# Editing an antibody interface on a Rhodobacterales methyltransferase

The binder, an antibody Fv, covers a stretch of helices and adjoining loops on a type 11 methyltransferase from Rhodobacterales. This surface mixes acidic side chains, small hydrophobic patches and exposed backbone. All structures and outcomes here are computed, and none has been tested by experiment.

Target sequence: MSDPYFDKVYKARTDEETRDLYDAWAKTYDAAVEGEGYATPRRCAEALHAFMPDTTAPILDFGCGTGLSGLALRLAGFTTIDGVDLSPGMLERARERQTYRNLSRIGTDDPLPEGYAAIAAIGVIGAGAAPLNALERIFDALDAGAMCVFSFNDHTLEDPEFEALVDRRIADGSLTRLFQEHGPHLPGKDIGSTVYVVEKK

Starting binder: VH: QVQLLESGAELARPGASVKLSCKASGYTFTISWMQWVRQRPGQGLEWIGAILPSSGYTRYSQKFKGKATLTADTSSSTASMQLSSLASEDSAVYYCARTHGADHYWGQGTSVTVSS VL: DIQMTQSPSSLSASLGGKVTITCKANQDIRNFLAWYQHKPGKGPRLLIYYTSNLQSGISSRFSGSGSGRDYSFSISNLEPEDAATYYCLQQFRFPLTFGGGTKLEIK

Folding the sequences together gives this model.
Amino acid sequence: MSDPYFDKVYKARTDEETRDLYDAWAKTYDAAVEGEGYATPRRCAEALHAFMPDTTAPILDFGCGTGLSGLALRLAGFTTIDGVDLSPGMLERARERQTYRNLSRIGTDDPLPEGYAAIAAIGVIGAGAAPLNALERIFDALDAGAMCVFSFNDHTLEDPEFEALVDRRIADGSLTRLFQEHGPHLPGKDIGSTVYVVEKK
Amino acid sequence: QVQLLESGAELARPGASVKLSCKASGYTFTISWMQWVRQRPGQGLEWIGAILPSSGYTRYSQKFKGKATLTADTSSSTASMQLSSLASEDSAVYYCARTHGADHYWGQGTSVTVSS
Amino acid sequence: DIQMTQSPSSLSASLGGKVTITCKANQDIRNFLAWYQHKPGKGPRLLIYYTSNLQSGISSRFSGSGSGRDYSFSISNLEPEDAATYYCLQQFRFPLTFGGGTKLEIK
């Protein structure tokens, strides 16, 4: 995060090159979500941005998959994004998007990296994806003052234990809820998601 | 070629309102917080608030809640601040600024003078 | 809200000398601290961002350091154009907050 060389290399881009890169990312994102109208990655990235004054802060994209969430974070203005995923094949595809600073594989029991201003778990918690205890591990790994943006789609929300975990962590004072909003996920299939932003105390 | 062009100097009576504007060019206006800062004569810099144009989200210093209202027009890439119920302590130079990591650009400043 | 205490409020120094200005936050701001130079009749000018990163086009005579709650800013080999007021700004959380400023005079 405090590497002057990294910031200088990024800042050395001309204003025209920066605009061209954002335009290319926007086109790629639009193509990737076309059809079903997958809305949750953009909703999460924008919700996180609303609470972060400096978008050069390092963000960990947990369960980054093919990197659609990384594109959404870039389009919201975040510039320092690392991604982790279980699948080497997913990471190879995420690398092709050229949105991440670093990509690495993480096993289901591997310790989470520390030092991030926020962790994003966009569309990765729930049935057929990472289990509820993965979200609890993310909350435990957050430094004090760091944030987590995450989503539960409607299928995940059918299990009350997911929101109950969040409610317990707010009630015991370890997290502060900054944002909670239900909205579009796959509107072509009439499936929604709830987006949360929490802060670790 | 990032530019933030602020509106011209304002002279107002106590109790009036003024609207300051800041027209942005040379960057992606919608995804960057636009900050507003003032400096009263002989005083330091004071942060007023910020707006994120894509969402319309605003943040305010507690001191300026009710005093300042921030808006943004994405079609014209213009951020605006309305100052209401003006008093002599609101006489200051007002700046808009885009601060985004290393990308820090400031307007030239708009002088507001409140004269009884 | 995060409060920034900047010291000293003013100082005088000789050409070719070195000065150090400090800012202390009332809570951890995770290195999200910038240093600005402000001269009368001009807009503020960014010198240092994220505690220690030198802005493009700014002399390496300017430097910053710190962590947690305690941050420092230094100017070495002072030149006449360094006479200005200097401010820290925390950008960790809204509302953003400036330090009180340090007026630097060059003798």

HC and LC mark the binder's heavy and light chains, and residues without either label belong to the target. Numbering is sequential along each chain, not by an antibody scheme. Each candidate is built on, and compared with, the best design so far, called the baseline.

## CDR-H1, CDR-H3 and nearby LC positions

As a result of leucine in place of HC Gly26 and alanine in place of LC Gln91, predicted affinity increases. Both positions only graze the target before and after, the first at Asp15 and the second at Pro53 and Asp54. However, neighbouring HC Tyr27 now packs against Arg19 and Tyr22 and hydrogen-bonds to Asp23, suggesting that CDR-H1 settles differently. This candidate becomes the baseline.

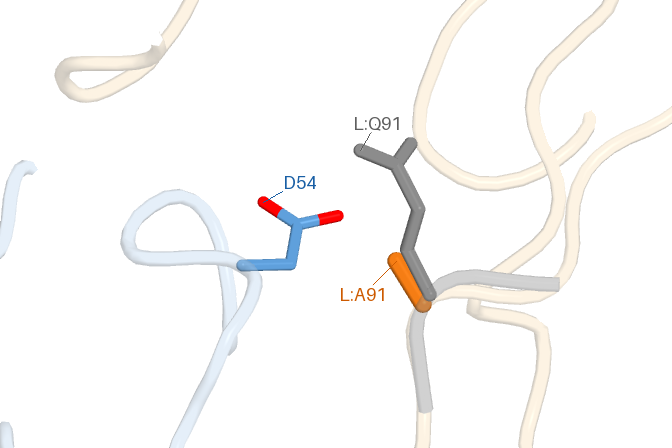
Alanine in place of LC Gln91 near Asp54, with the old side chain gray, the new one orange and the target blue. Each close-up shows one of several predicted models, with close polar atoms joined by dashes; the discussion ignores those that don't recur across predictions.

With proline in place of HC Tyr105 and asparagine in place of LC Tyr49, the flag is a predicted affinity loss. HC position 105 has no stable contact in either form, and LC Asn49 merely brushes Asp54 and Thr56. Hydrogen bonds from HC His100 to Tyr22 and from the HC Gly101 backbone to Thr55 disappear, perhaps because proline distorts CDR-H3. The baseline stands.

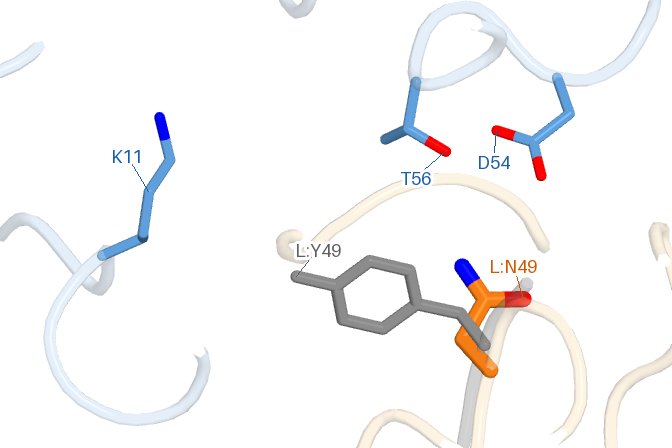
Asparagine in place of LC Tyr49, with Lys11, Asp54 and Thr56.

In the event of leucine in place of HC Phe29 and alanine in place of HC Ser32, affinity is expected to increase. Neither position holds a lasting contact before or after, so the effect is probably indirect. HC Val2 and HC Leu26 now pack against Asp15, which also hydrogen-bonds to the HC Val2 backbone. HC Tyr27 lets go of Tyr22 and Asp23, and HC Ile31 of Tyr22. Both edits are carried forward.

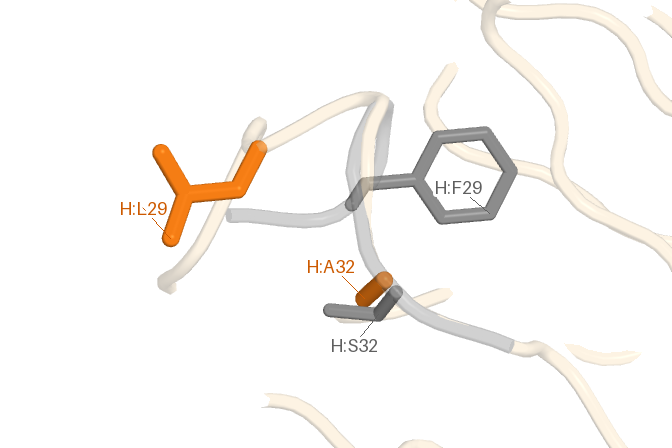
Leucine in place of HC Phe29 and alanine in place of HC Ser32, with the old binder laid onto the new pose and no target residue close enough to draw.

Predicted binding, given glycine in place of HC Leu26 and proline in place of HC Ala102, drops sharply. Glycine has no side chain to continue the leucine's packing against Asp15 and Arg19. Proline, like the alanine, only skims Thr56, but nearby HC His100 loses its hydrogen bond to the Leu75 backbone. Either edit could be responsible, and neither is kept.

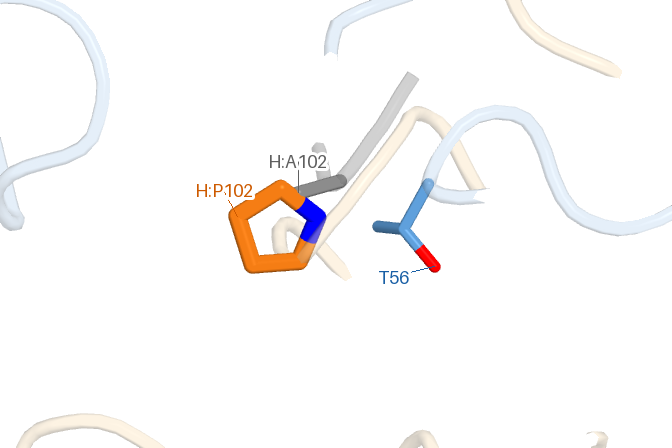
Proline in place of HC Ala102, beside Thr56.

## The LC face and the Pro53 loop

As a result of histidine in place of LC Tyr49 and glutamate in place of LC Arg93, computed affinity decreases greatly. Histidine preserves the packing on Thr56. The arginine, however, hydrogen-bonds to the Gly145 backbone, lies against Met147 and forms a salt bridge with Glu199. Glutamate gives up all of this and sets a negative charge beside Glu199, making it the likelier cause. The candidate is discarded.

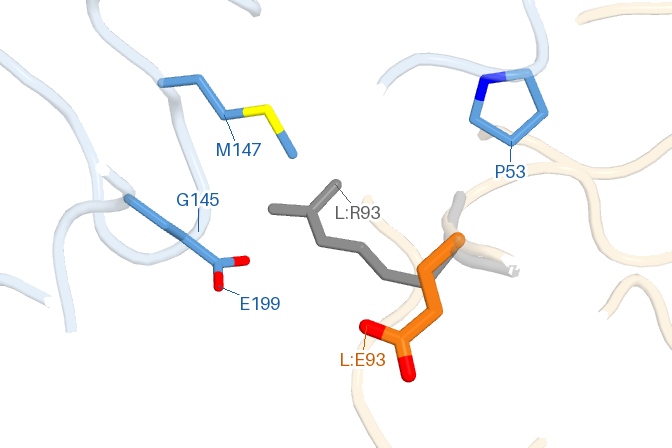
Glutamate in place of LC Arg93, with Pro53, Gly145, Met147 and Glu199.

Glycine in place of LC Ala91 and tyrosine in place of LC Leu96 raise the flag of a large predicted affinity loss. In the baseline, the leucine rests on Pro53 and the alanine lightly touches Pro53 and Asp54. The candidate cannot be placed on the target with confidence, so its contacts are unknown. Tyrosine may crowd Pro53, or glycine may loosen CDR-L3. The baseline is unchanged.

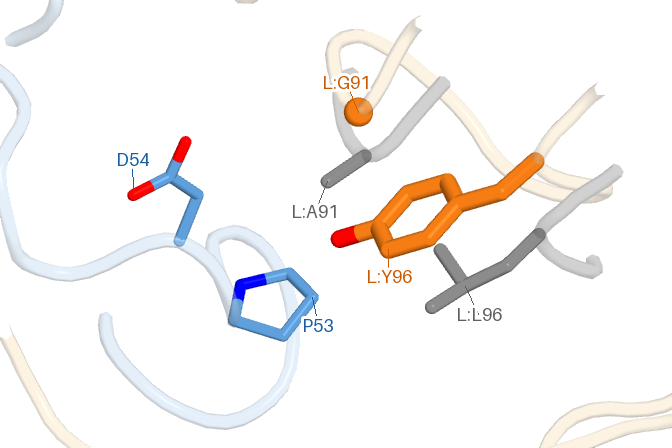
Tyrosine in place of LC Leu96 and glycine in place of LC Ala91, near Pro53 and Asp54.

## The HC loops and the target helices

In the event of histidine in place of HC Leu52 and isoleucine in place of HC His100, affinity is predicted to decrease. HC His52 trades packing on Ala50 for packing and a hydrogen bond with His49. The original HC His100 nestles against Tyr22, Ala76 and Gly77 and hydrogen-bonds to the backbone of Leu75 and Gly77. Isoleucine's side chain cannot form such bonds and makes only glancing contact, which plausibly outweighs the new bond. Neither edit is retained.

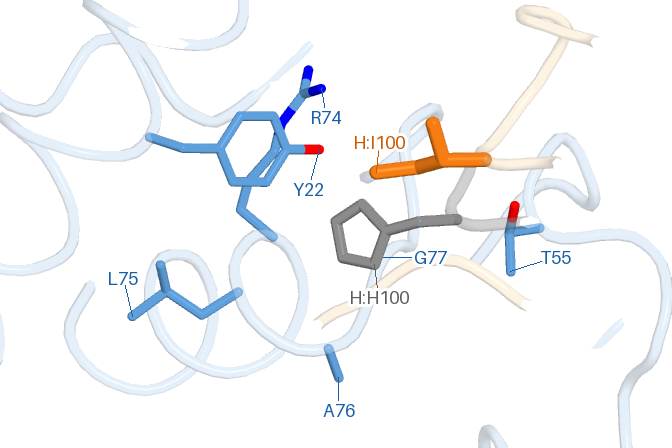
Isoleucine in place of HC His100, with Tyr22, Thr55, Leu75, Ala76 and Gly77.

Modelled binding, given glycine in place of HC Leu26 and glutamine in place of LC Ala91, drops steeply. This candidate reverses the first pair of edits. Packing on Asp15 and Arg19 again vanishes, and HC Tyr105 also leaves Asp15, while LC position 91 stays marginal. The contacts point toward HC position 26, although the edits are not separated. The baseline stays.

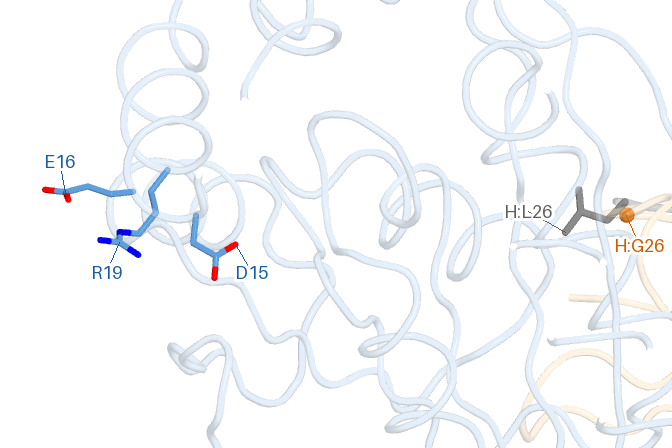
Glycine in place of HC Leu26, with Asp15, Glu16 and Arg19.

As a result of valine in place of HC Ile31 and glutamate in place of LC Tyr50, predicted affinity decreases. Valine packs against Ala76 and Gly77, where isoleucine only grazes the surface. Glutamate hydrogen-bonds to Thr56 but surrenders the tyrosine's packing on Ala57 and Pro58 and approaches the like-charged Asp54. That exchange probably accounts for the loss, and the candidate is set aside.

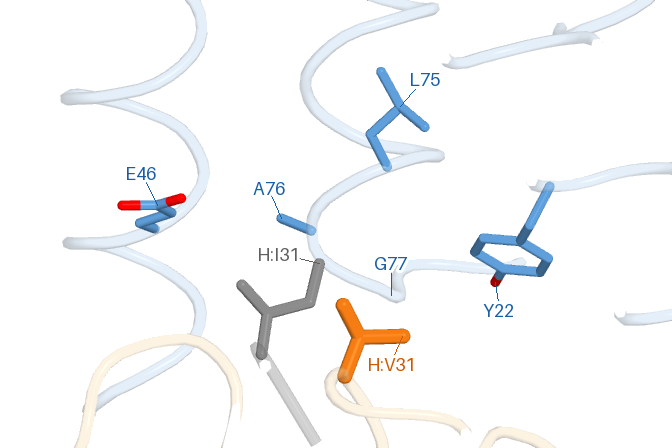
Valine in place of HC Ile31, with Tyr22, Glu46, Leu75, Ala76 and Gly77.

For serine in place of HC Ile31, isoleucine in place of HC Ser55 and valine in place of HC Tyr57, the flag is a predicted affinity gain. The loosely engaged isoleucine gives way to a serine that hydrogen-bonds to Glu46, bonds to His49 through its backbone and packs on Ala76. HC Ile55 lies against Glu46, where the old serine has no stable contact, and HC Val57 keeps the Ala50 packing. HC Ser54 also bonds to Glu46. Small hydroxyl donors appear to suit this carboxylate, though no edit can be credited alone. All three enter the baseline.

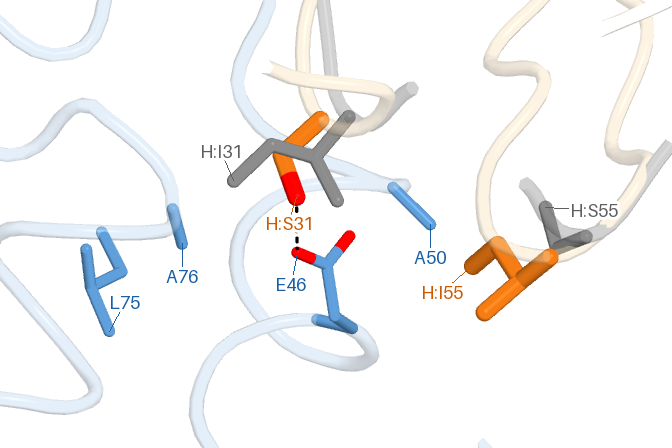
Serine in place of HC Ile31 and isoleucine in place of HC Ser55, with Glu46, Ala50, Leu75 and Ala76.

## Around His49, Ala50 and Pro53

In the event of tyrosine in place of HC Leu52, asparagine in place of LC Phe94 and histidine in place of LC Leu96, affinity is expected to fall sharply. In the baseline, HC Leu52 packs on His49 and both LC residues pack on Pro53. No reliable pose emerges for the candidate. Polar side chains may suit the nonpolar proline ring poorly, but the cause is unresolved. The baseline is retained.

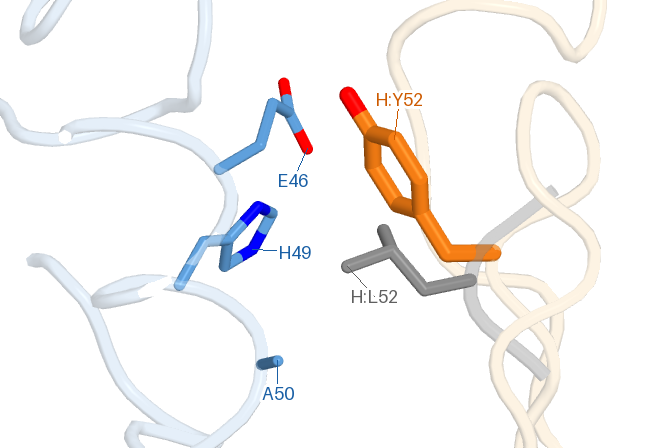
Tyrosine in place of HC Leu52, laid onto the earlier design's pose, with Glu46, His49 and Ala50.

Predicted binding, given isoleucine in place of HC Leu26, lysine in place of HC Arg59 and tryptophan in place of LC Phe32, stays about level. Each edit conserves chemistry: isoleucine still packs on Arg19, and lysine still hydrogen-bonds to the Ala50 backbone. Tryptophan keeps Asp54, Ala57 and Ala117 and adds Met52, while LC Tyr50 slips off Pro58. The baseline is not replaced.

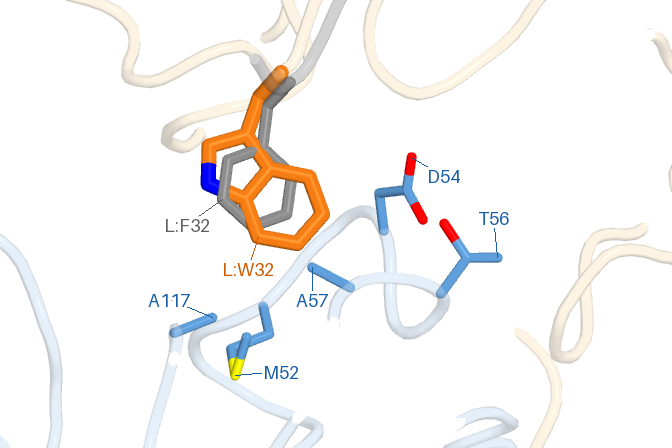
Tryptophan in place of LC Phe32, with Met52, Asp54, Thr56, Ala57 and Ala117.

As a result of glycine in place of HC Leu26, isoleucine in place of HC Ser31 and serine in place of HC Ala102, computed affinity decreases. Glycine forfeits the Arg19 packing, and HC position 102 remains peripheral. Isoleucine packs against Tyr22 and Leu75 through Gly77, but the serine's hydrogen bonds to Glu46 and His49 are gone, as is the one from HC Ser54 to Glu46. The added packing apparently fails to compensate, and the edits are dropped.

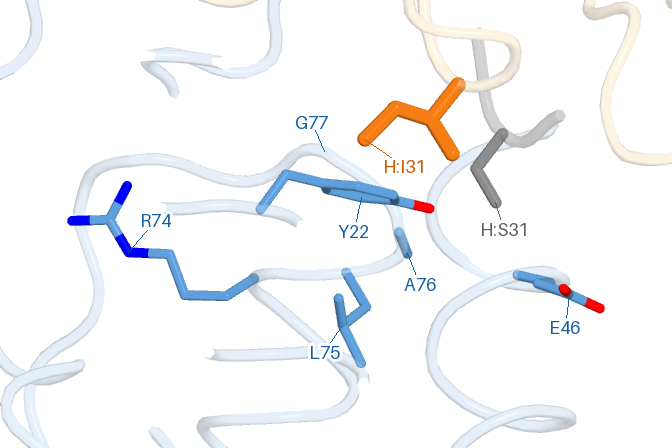
Isoleucine in place of HC Ser31, with Tyr22, Glu46, Leu75, Ala76 and Gly77.

Histidine in place of HC Arg59 and phenylalanine in place of LC Leu96 are flagged for a large predicted affinity loss. Histidine, shorter than arginine or lysine, no longer reaches the Ala50 backbone. Phenylalanine still packs on Pro53, but HC Ser54 and HC Ile55 both release Glu46, suggesting that CDR-H2 shifts. The baseline holds.

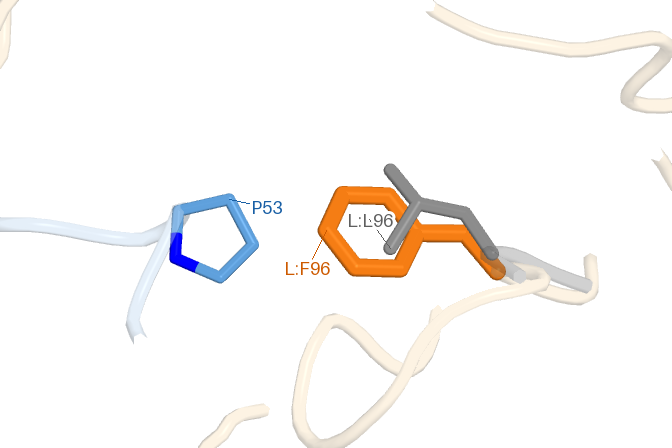
Phenylalanine in place of LC Leu96, beside Pro53.

## What the target wants

The best design carries HC Leu26, Leu29, Ser31, Ala32, Ile55 and Val57, together with LC Ala91. Its interface is modelled with confidence, and its predicted binding is far better than that of the starting binder.

Final binder: VH: QVQLLESGAELARPGASVKLSCKASLYTLTSAWMQWVRQRPGQGLEWIGAILPSIGVTRYSQKFKGKATLTADTSSSTASMQLSSLASEDSAVYYCARTHGADHYWGQGTSVTVSS VL: DIQMTQSPSSLSASLGGKVTITCKANQDIRNFLAWYQHKPGKGPRLLIYYTSNLQSGISSRFSGSGSGRDYSFSISNLEPEDAATYYCLQAFRFPLTFGGGTKLEIK

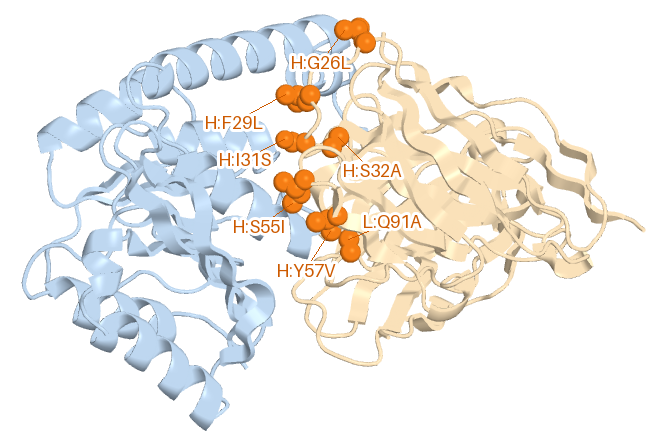
The final complex, with the target pale blue, the binder pale orange and side chains that differ from the start as orange spheres.

Along the helices, the predictions favor leucine or isoleucine at HC position 26 against Arg19, and small hydroxyl donors at HC positions 31 and 54 for Glu46, with HC Ile55 packed alongside. They also favor a long donor, arginine or lysine, at HC position 59 for the Ala50 backbone, and HC His100 for the backbone of Leu75 and Gly77.

On the LC side, they favor Arg93 facing the target's Glu199, aromatic rings at positions 32 and 50 over its Ala57, and nonpolar Phe94 and Leu96 around its Pro53.

Because edits come in groups, the cautions are inferences. The predictions disfavor glycine at HC position 26, proline at HC positions 102 and 105, acidic side chains near Asp54 or Glu199, and ring-bearing replacements for LC Leu96.